# Design review: a nanobody against AlpA

The target was the putative DNA-binding transcriptional regulator AlpA from Hyphomicrobiales, possibly a single domain of it.

Target sequence: MNYHPELPASGFVTPQWVKRRYSISNSTMYSWLAQDYLPKTYRVGPRAVRFRVEDIREFEAKLLSAGKEG

Starting nanobody: QVQLQESGGGLVQAGDSLRLSCTTSGSTSSIFIMGWFRQAPGEEREFGASISWDGSTYYADSVKGRFTISRDNAKNTVYLQMNSLKAEDTAVYYCAAILRPSGYGKFGPPYWGQGTQVTVSS

Computed backbone of the complex, before any changes:
């Protein structure tokens, strides 16, 4: 059984989705956000934020580009 | 931790098709995303296409519509199907893989294959 959720074709994903996809803790996810490593979030309610799917897709595509000097 | 081996390069004529393969070994269950880059003489290595473990694909504008990335998990192999080849597609093609993060770290640098030469004559 795969514990890592698939990237939807469009829309938004939750912080829980991000944590599951990359197998990271809440503190790690917010550390990545503070370092501008993850894409910015969008507020959709008083205590609700989301990530745009398009931004996640670009982040993942850039994982290879950012490491091209390996 | 992982090793990548490209194959399928060669000399072809403009308009031809060619399929590259990248076979992985080692800790392959940790692979998060794989992709293809190319480097023409005197140029920087250029991103071409990538495919994540869940099948999501991404293409550079320069190859979109002509190149298709796919994978066969049973064979630990990722393919790049290149159609309608042009002289400007001449390059060394490199396979790359990024492993899923472990512990508290970010994604690490990619693992690279040795490259396979593709030469497109007019």
């Amino acid at each position: 059984m795969n514990y890592h959720p698939e990237l939807p074709a469009s829309g938004f994903v939750t912080p829980q989705w991000v944590k599951r996809r990359y197998s990271i803790s809440n503190s790690t996810m917010y550390s990545w956000l503070a370092q501008d490593y993850l894409p910015k979030t969008y507020r959709v309610g008083p205590r609700a934020v989301r990530f745009r799917v398009e931004d996640i897709r670009e982040f993942e595509a850039k994982l290879l580009s950012a490491g091209k000097e390996g | 931790q992982v090793q990548l081996q490209e194959s399928g390069g060669g000399l072809v004529q403009a308009g031809d098709s060619l399929r590259l393969s990248c076979t992985t070994s080692g800790s392959t269950s940790s692979i998060f995303i794989m992709g293809w880059f190319r480097q023409a003489p005197g140029e920087e290595r250029e991103f071409g296409a990538s495919i994540s473990w869940d099948g999501s694909t991404y293409y550079a504008d320069s190859v979109k519509g002509r190149f298709t990335i796919s994978r066969d998990n049973a064979k630990n192999t990722v393919y790049l199907q290149m159609n309608s080849l042009k002289a400007e597609d001449t390059a060394v093609y490199y396979c790359a893989a990024i492993l899923r993060p472990s512990g508290y770290g970010k994604f690490g640098p990619p693992y690279w294959g040795q490259g396979t030469q593709v030469t497109v004559s007019s």

All structures were computed, and every binding change reflects a model's assessment of the interface rather than a measurement. Numbering is sequential along each chain, without an antibody scheme.

In the starting design, CDR1 lay against the target's helical residues Arg21, Tyr22, Glu60, Leu63 and Leu64. CDR2 reached the target's N-terminal loop and its Arg57 and Ala61. CDR3 stretched from the target's Trp32 and Tyr37 to Leu63 and Leu64, and the framework's Phe37 touched the target's Leu64 and Ser65. Each round was compared with the reference, meaning the best design up to that point.

## The CDR3 and CDR2 contacts

Round 1 tested K106L in CDR3, where lysine packed against the target's Trp32 and Tyr37 and hydrogen-bonded to Gln35. Given this mutation, the model expected diminished binding. Leucine kept both aromatic contacts but could not make the hydrogen bond, a possible cost in this setting.

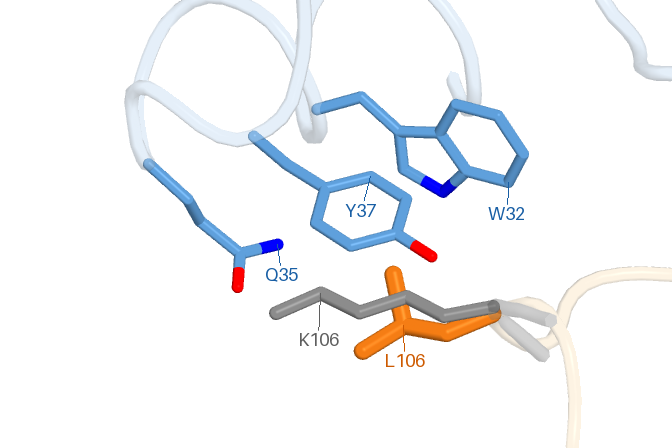
K106L beside the target's Trp32, Gln35 and Tyr37, with the old side chain gray, the new one orange and target residues blue. Dashes in these pictures mark polar contacts in a single prediction; some don't hold up in repeat predictions, and the text doesn't count them.

Round 2 made D54L in CDR2. The aspartate touched the target's Glu6, hydrogen-bonded to the Leu7 backbone and formed a salt bridge with Arg21. With leucine, the predicted hold loosened sharply, and the model could not place the binder reliably. A hydrocarbon side chain can replace neither polar interaction, which probably explains the loss.

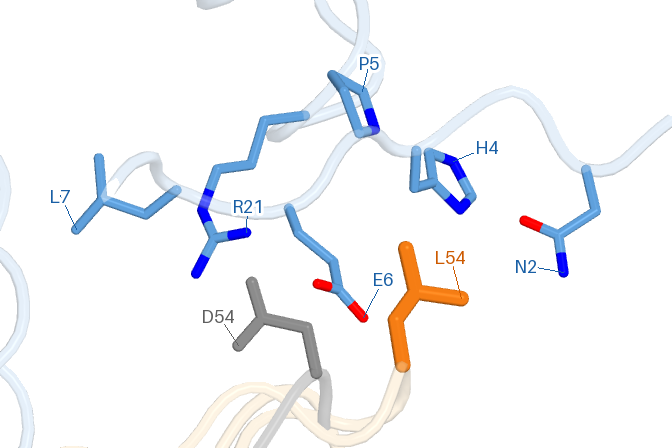
D54L with the target's Glu6, Leu7 and Arg21.

Round 3 introduced F107K. This CDR3 phenylalanine sat against the target's Tyr22, Phe59 and Leu63, with its backbone hydrogen-bonded to Tyr37. The variant was predicted to be a far worse binder than the reference and had no dependable pose. Lysine likely suited this hydrophobic patch poorly, bringing a charge and removing the ring.

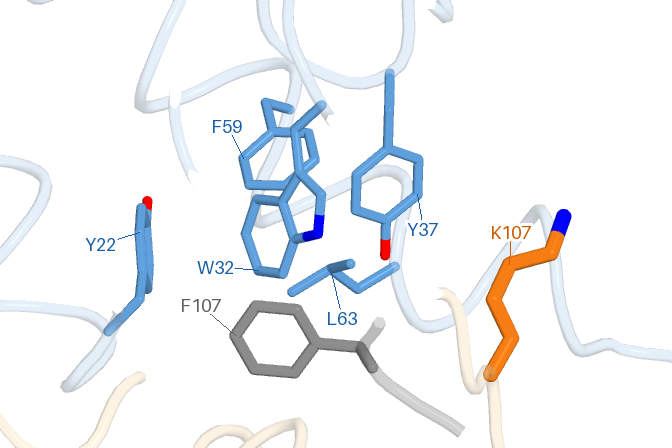
F107K laid onto the earlier pose, among the target's Tyr22, Trp32, Tyr37, Phe59 and Leu63.

Round 4 tried S52W, at a CDR2 serine that only grazed the target's Arg21. The model's guess was that it weakened binding. Tryptophan reached the target's Arg21, Tyr22 and Glu60, but the pose shifted. Although new contacts formed elsewhere, the binder's Phe32 lost the target's Arg21, Glu60 and Leu63, suggesting that the large ring had displaced useful packing.

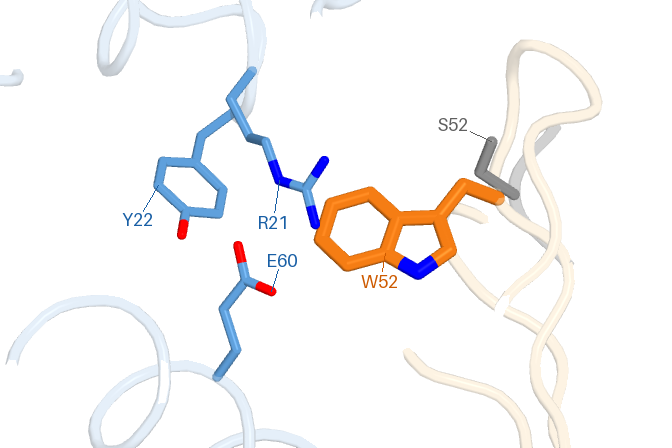
S52W near the target's Arg21, Tyr22 and Glu60, with the old binder laid onto the new pose.

Round 5 paired I33L, at a CDR1 residue resting on the target's Leu64, with F107V, at the ring contacting the target's Tyr22, Phe59 and Leu63. Predicted binding went down steeply, and no credible complex emerged. Valine may have been too small to replace the ring, but the two effects could not be separated.

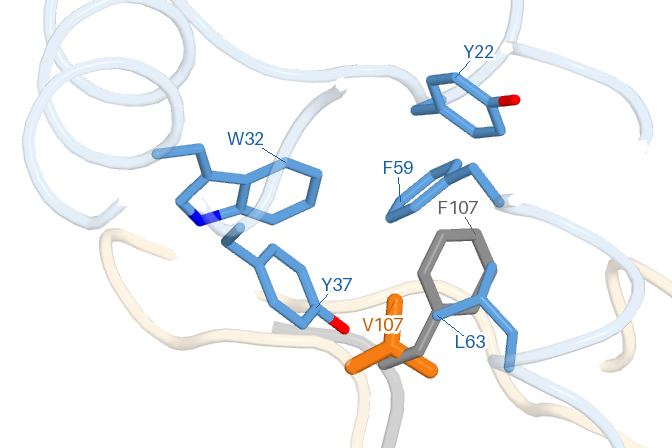
F107V with the target's Tyr22, Trp32, Tyr37, Phe59 and Leu63.

Round 6 combined S52D, at the serine near the target's Arg21, with P110H, at a CDR3 proline lying against the target's Leu64 and Gly67. Given this pair, the model expected greatly diminished binding and found no reliable placement. Either the added charge or the loss of proline's rigidity could have been responsible.

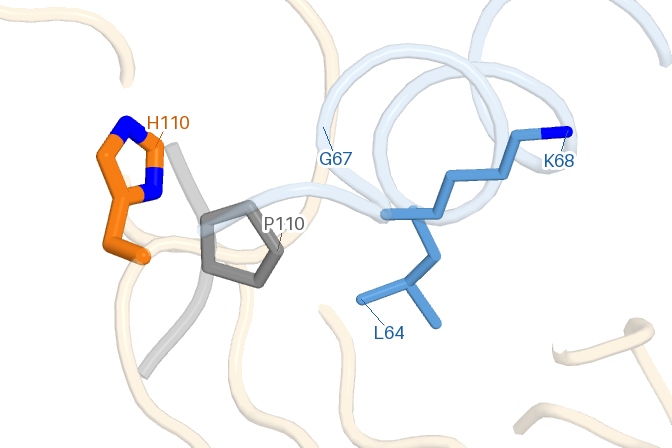
P110H laid onto the earlier pose, beside the target's Leu64, Gly67 and Lys68.

## Along the target's Arg57 to Leu64 helix

Round 7 joined I98V, at a CDR3 residue touching the target's Leu63 and Leu64, with K106L, at the lysine beside the target's Trp32, Gln35 and Tyr37. With both, the modelled hold tightened, and the pair became the reference.

Valine kept both leucine contacts, while the binder's Leu106 again kept the aromatics and lost the hydrogen bond. The binder's Ile33 gained the target's Glu60, and its Phe47 gained Ala61, while contacts with the target's Pro5, Arg21 and Phe59 were lost. Since K106L alone had fared worse, I98V appeared to make the difference, perhaps by letting the binder settle against the helix. It was not tested without K106L.

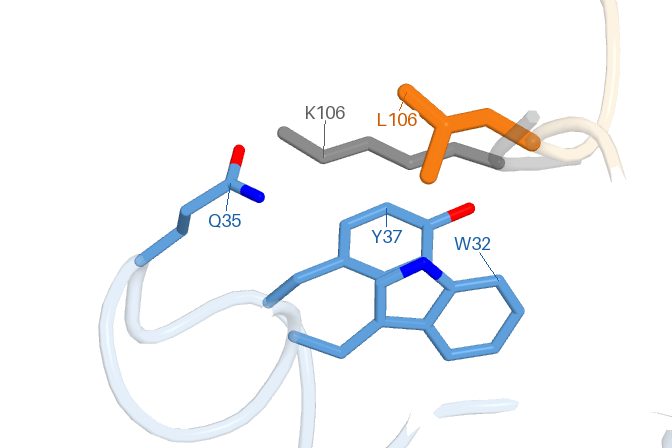
K106L with the target's Trp32, Gln35 and Tyr37.

Round 8 made I33N, where the binder's isoleucine now packed against the target's Glu60 and Leu64. The variant was computed to be a much poorer binder than the reference. Asparagine still touched Leu64 and hydrogen-bonded to the Glu60 backbone, but the binder's Phe47 left the target's Ala61. The new bond probably did not repay the cost of placing an amide against a leucine.

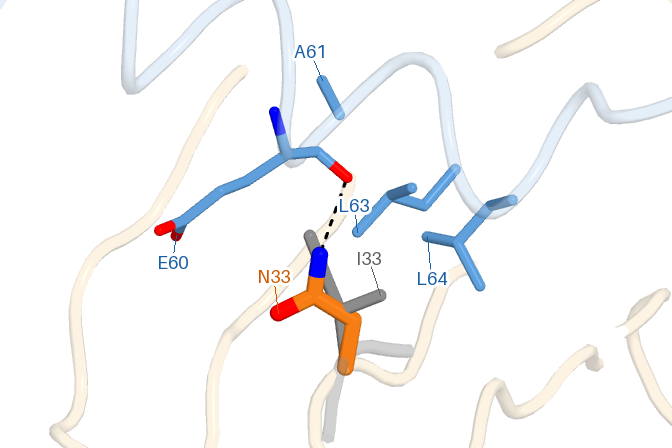
I33N beside the target's Glu60, Ala61, Leu63 and Leu64.

Round 9 tested M34V and Y58Q. The CDR1 methionine scarcely reached the target's Leu64, whereas the CDR2 tyrosine covered the target's Arg57, Glu58 and Ala61. The prediction was that the pair weakened binding. Valine remained just as peripheral. Glutamine touched Arg57 and hydrogen-bonded to its backbone but lost the other two residues. That smaller footprint was a plausible cause, though neither mutation was isolated.

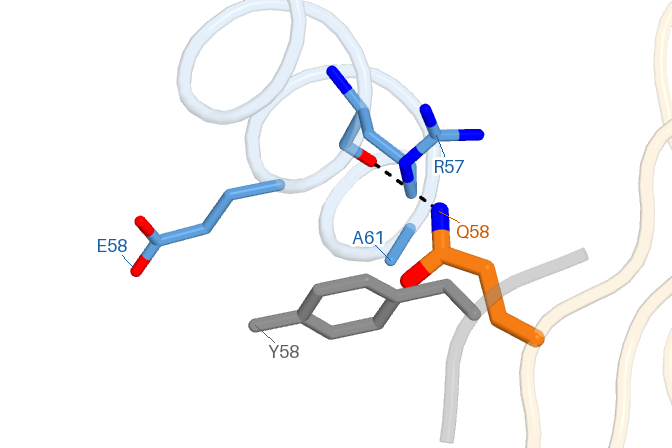
Y58Q with the target's Arg57, Glu58 and Ala61.

Round 10 introduced F32L in CDR1, where the ring lay against the target's Tyr22, Glu60 and Leu63. Predicted binding went up, and F32L was carried forward. Leucine kept Tyr22 and Glu60 while giving up Leu63. The binder's Phe107 regained the target's Phe59, although its Phe47 lost Ala61. The smaller side chain may have allowed Phe107 to seat better.

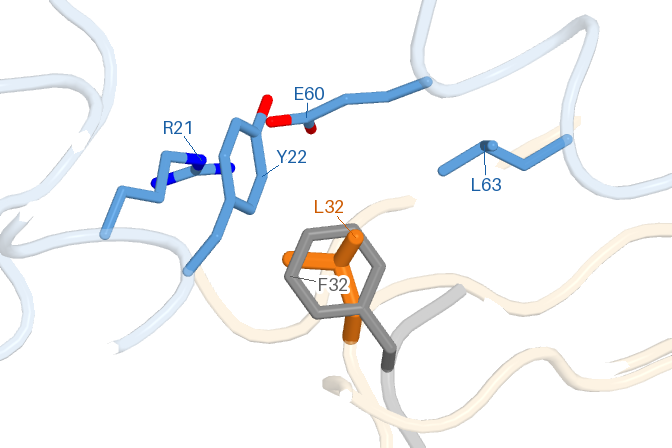
F32L among the target's Arg21, Tyr22, Glu60 and Leu63.

Round 11 combined the reversion L32F, beside the target's Tyr22 and Glu60, with V98T, against its Leu63 and Leu64. Given these mutations, the model expected severely diminished binding. Phenylalanine added contacts with the target's Arg21 and Leu63, while threonine traded hydrophobic packing for a hydrogen bond to the Leu63 backbone. The binder's Phe107 lost the target's Phe59 and Tyr37, including the backbone bond. The reversion alone would only have undone the previous gain, so the hydroxyl probably added to the damage.

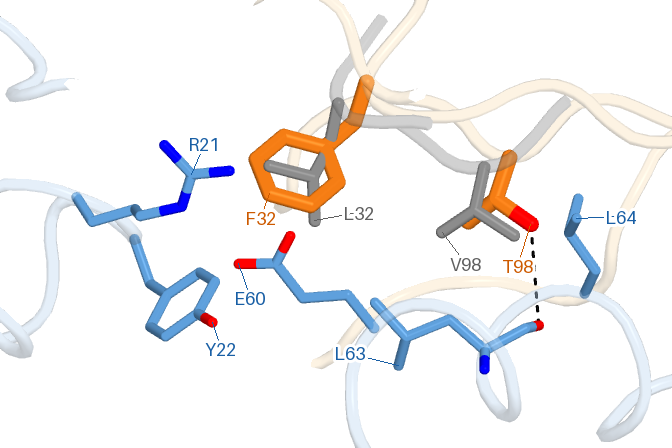
L32F and V98T with the target's Arg21, Tyr22, Glu60, Leu63 and Leu64.

Round 12 tried V98F, again at the valine against the target's Leu63 and Leu64. With phenylalanine, the computed hold loosened greatly, leaving no trustworthy pose. A site where valine had served better than isoleucine likely had no room for a ring.

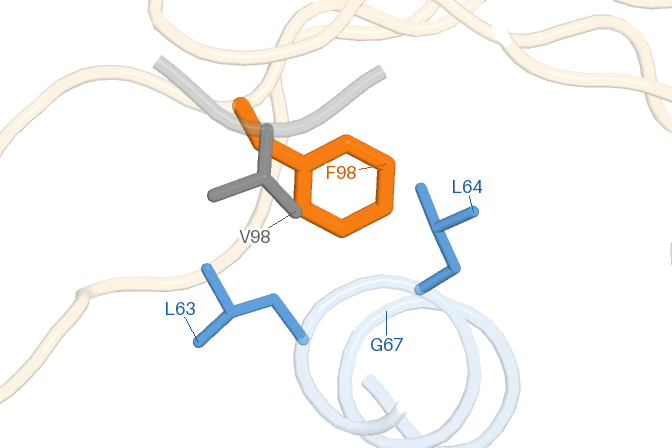
V98F near the target's Leu63, Leu64 and Gly67.

Round 13 made Y58I, at the binder's tyrosine spanning the target's Arg57, Glu58 and Ala61. This variant was predicted to bind less well than the reference. Isoleucine reached only Arg57. Glutamine had lost the same two neighbours, suggesting that the ring's breadth mattered more than polarity.

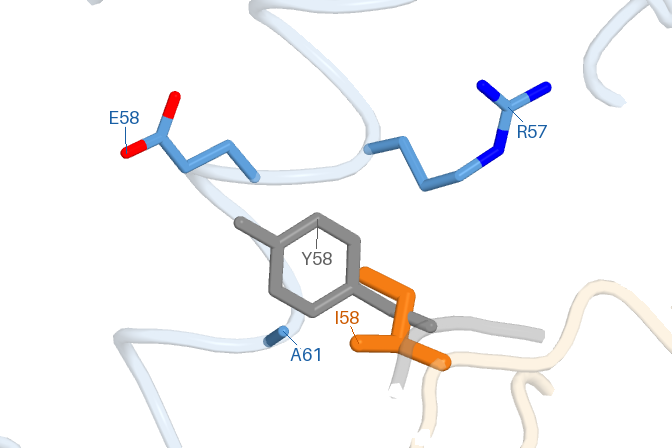
Y58I beside the target's Arg57, Glu58 and Ala61.

## The aromatic patch, the N-terminal loop and CDR1

Round 14 tested F107L. The binder's phenylalanine now contacted the target's Tyr22, Trp32, Tyr37, Phe59 and Leu63 and made its backbone bond to Tyr37. The model's guess was that the mutation weakened binding drastically, and it could not dock the variant with confidence. Alongside the lysine and valine variants, this suggested that the patch needed a flat aromatic ring and that hydrophobicity alone was insufficient.

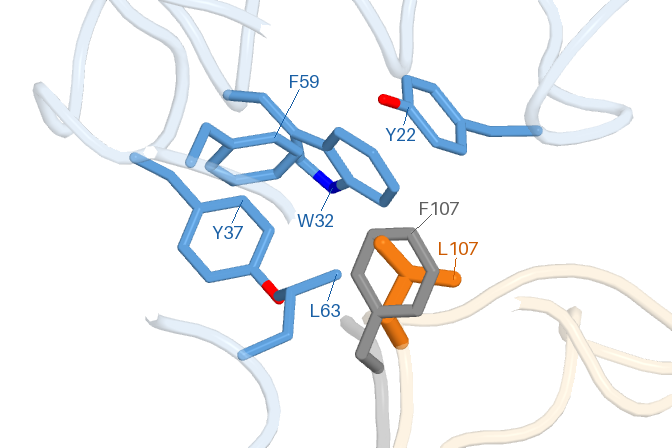
F107L among the target's Tyr22, Trp32, Tyr37, Phe59 and Leu63.

Round 15 introduced W53F in CDR2, where tryptophan packed only against the target's His4. Modelled binding went up, and this variant became the reference. Phenylalanine kept His4 and added the target's Arg21. The binder's Arg100 also gained a hydrogen bond to the Arg21 backbone and contact with the target's Tyr22. The smaller ring may have let both loops approach more closely.

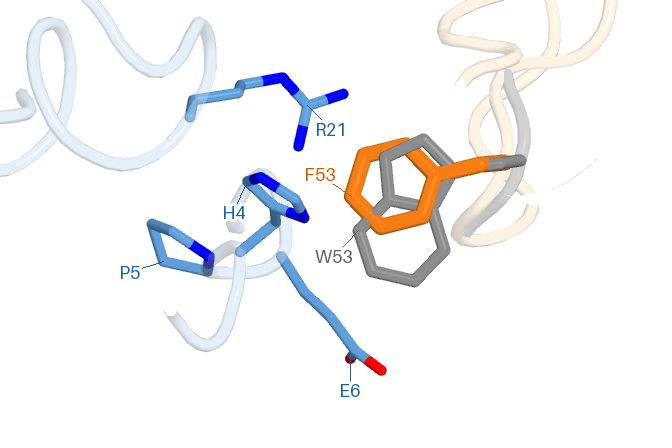
W53F with the target's His4, Pro5, Glu6 and Arg21.

Round 16 applied I33N to this reference, whose isoleucine still lay against the target's Glu60 and Leu64. Given asparagine, the model expected much weaker binding. Both contacts survived and the hydrogen bond to the Glu60 backbone reappeared, so lost contacts did not explain the result. Burying a polar group remained the likely cost.

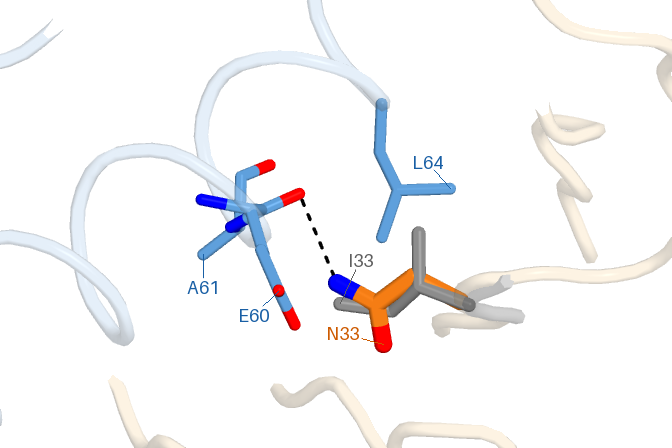
I33N beside the target's Glu60, Ala61 and Leu64.

## What the target wants from a binder

The best design came from round 15 and carried F32L, W53F, I98V and K106L. Its interface was modelled confidently, and it was predicted to bind far better than the start.

Final sequence: QVQLQESGGGLVQAGDSLRLSCTTSGSTSSILIMGWFRQAPGEEREFGASISFDGSTYYADSVKGRFTISRDNAKNTVYLQMNSLKAEDTAVYYCAAVLRPSGYGLFGPPYWGQGTQVTVSS

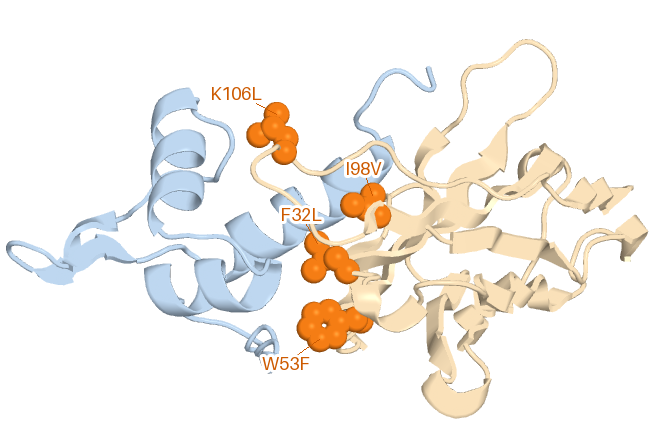
The final complex, with the target pale blue, the binder pale orange and side chains that differ from the start as orange spheres.

The predictions favored two anchors on the binder: the Phe107 ring in the target's aromatic patch, and the Asp54 carboxylate against the target's Arg21 and Leu7 backbone. Along the target's helix, they favored compact hydrophobic side chains at binder positions 32, 33 and 98 (leucine, isoleucine and valine) and a broad tyrosine at 58. Phenylalanine was preferred to tryptophan at 53. Leu106 appeared in an improved design only alongside Val98, so its own value was unproven, and Ser52 and Pro110 were best left alone.

The predictions argued against replacing either anchor, adding bulk at binder positions 52 or 98, and putting polar groups at 33 or 98, even when these made new hydrogen bonds. Overall, they favored modest reductions in side-chain size around intact anchors.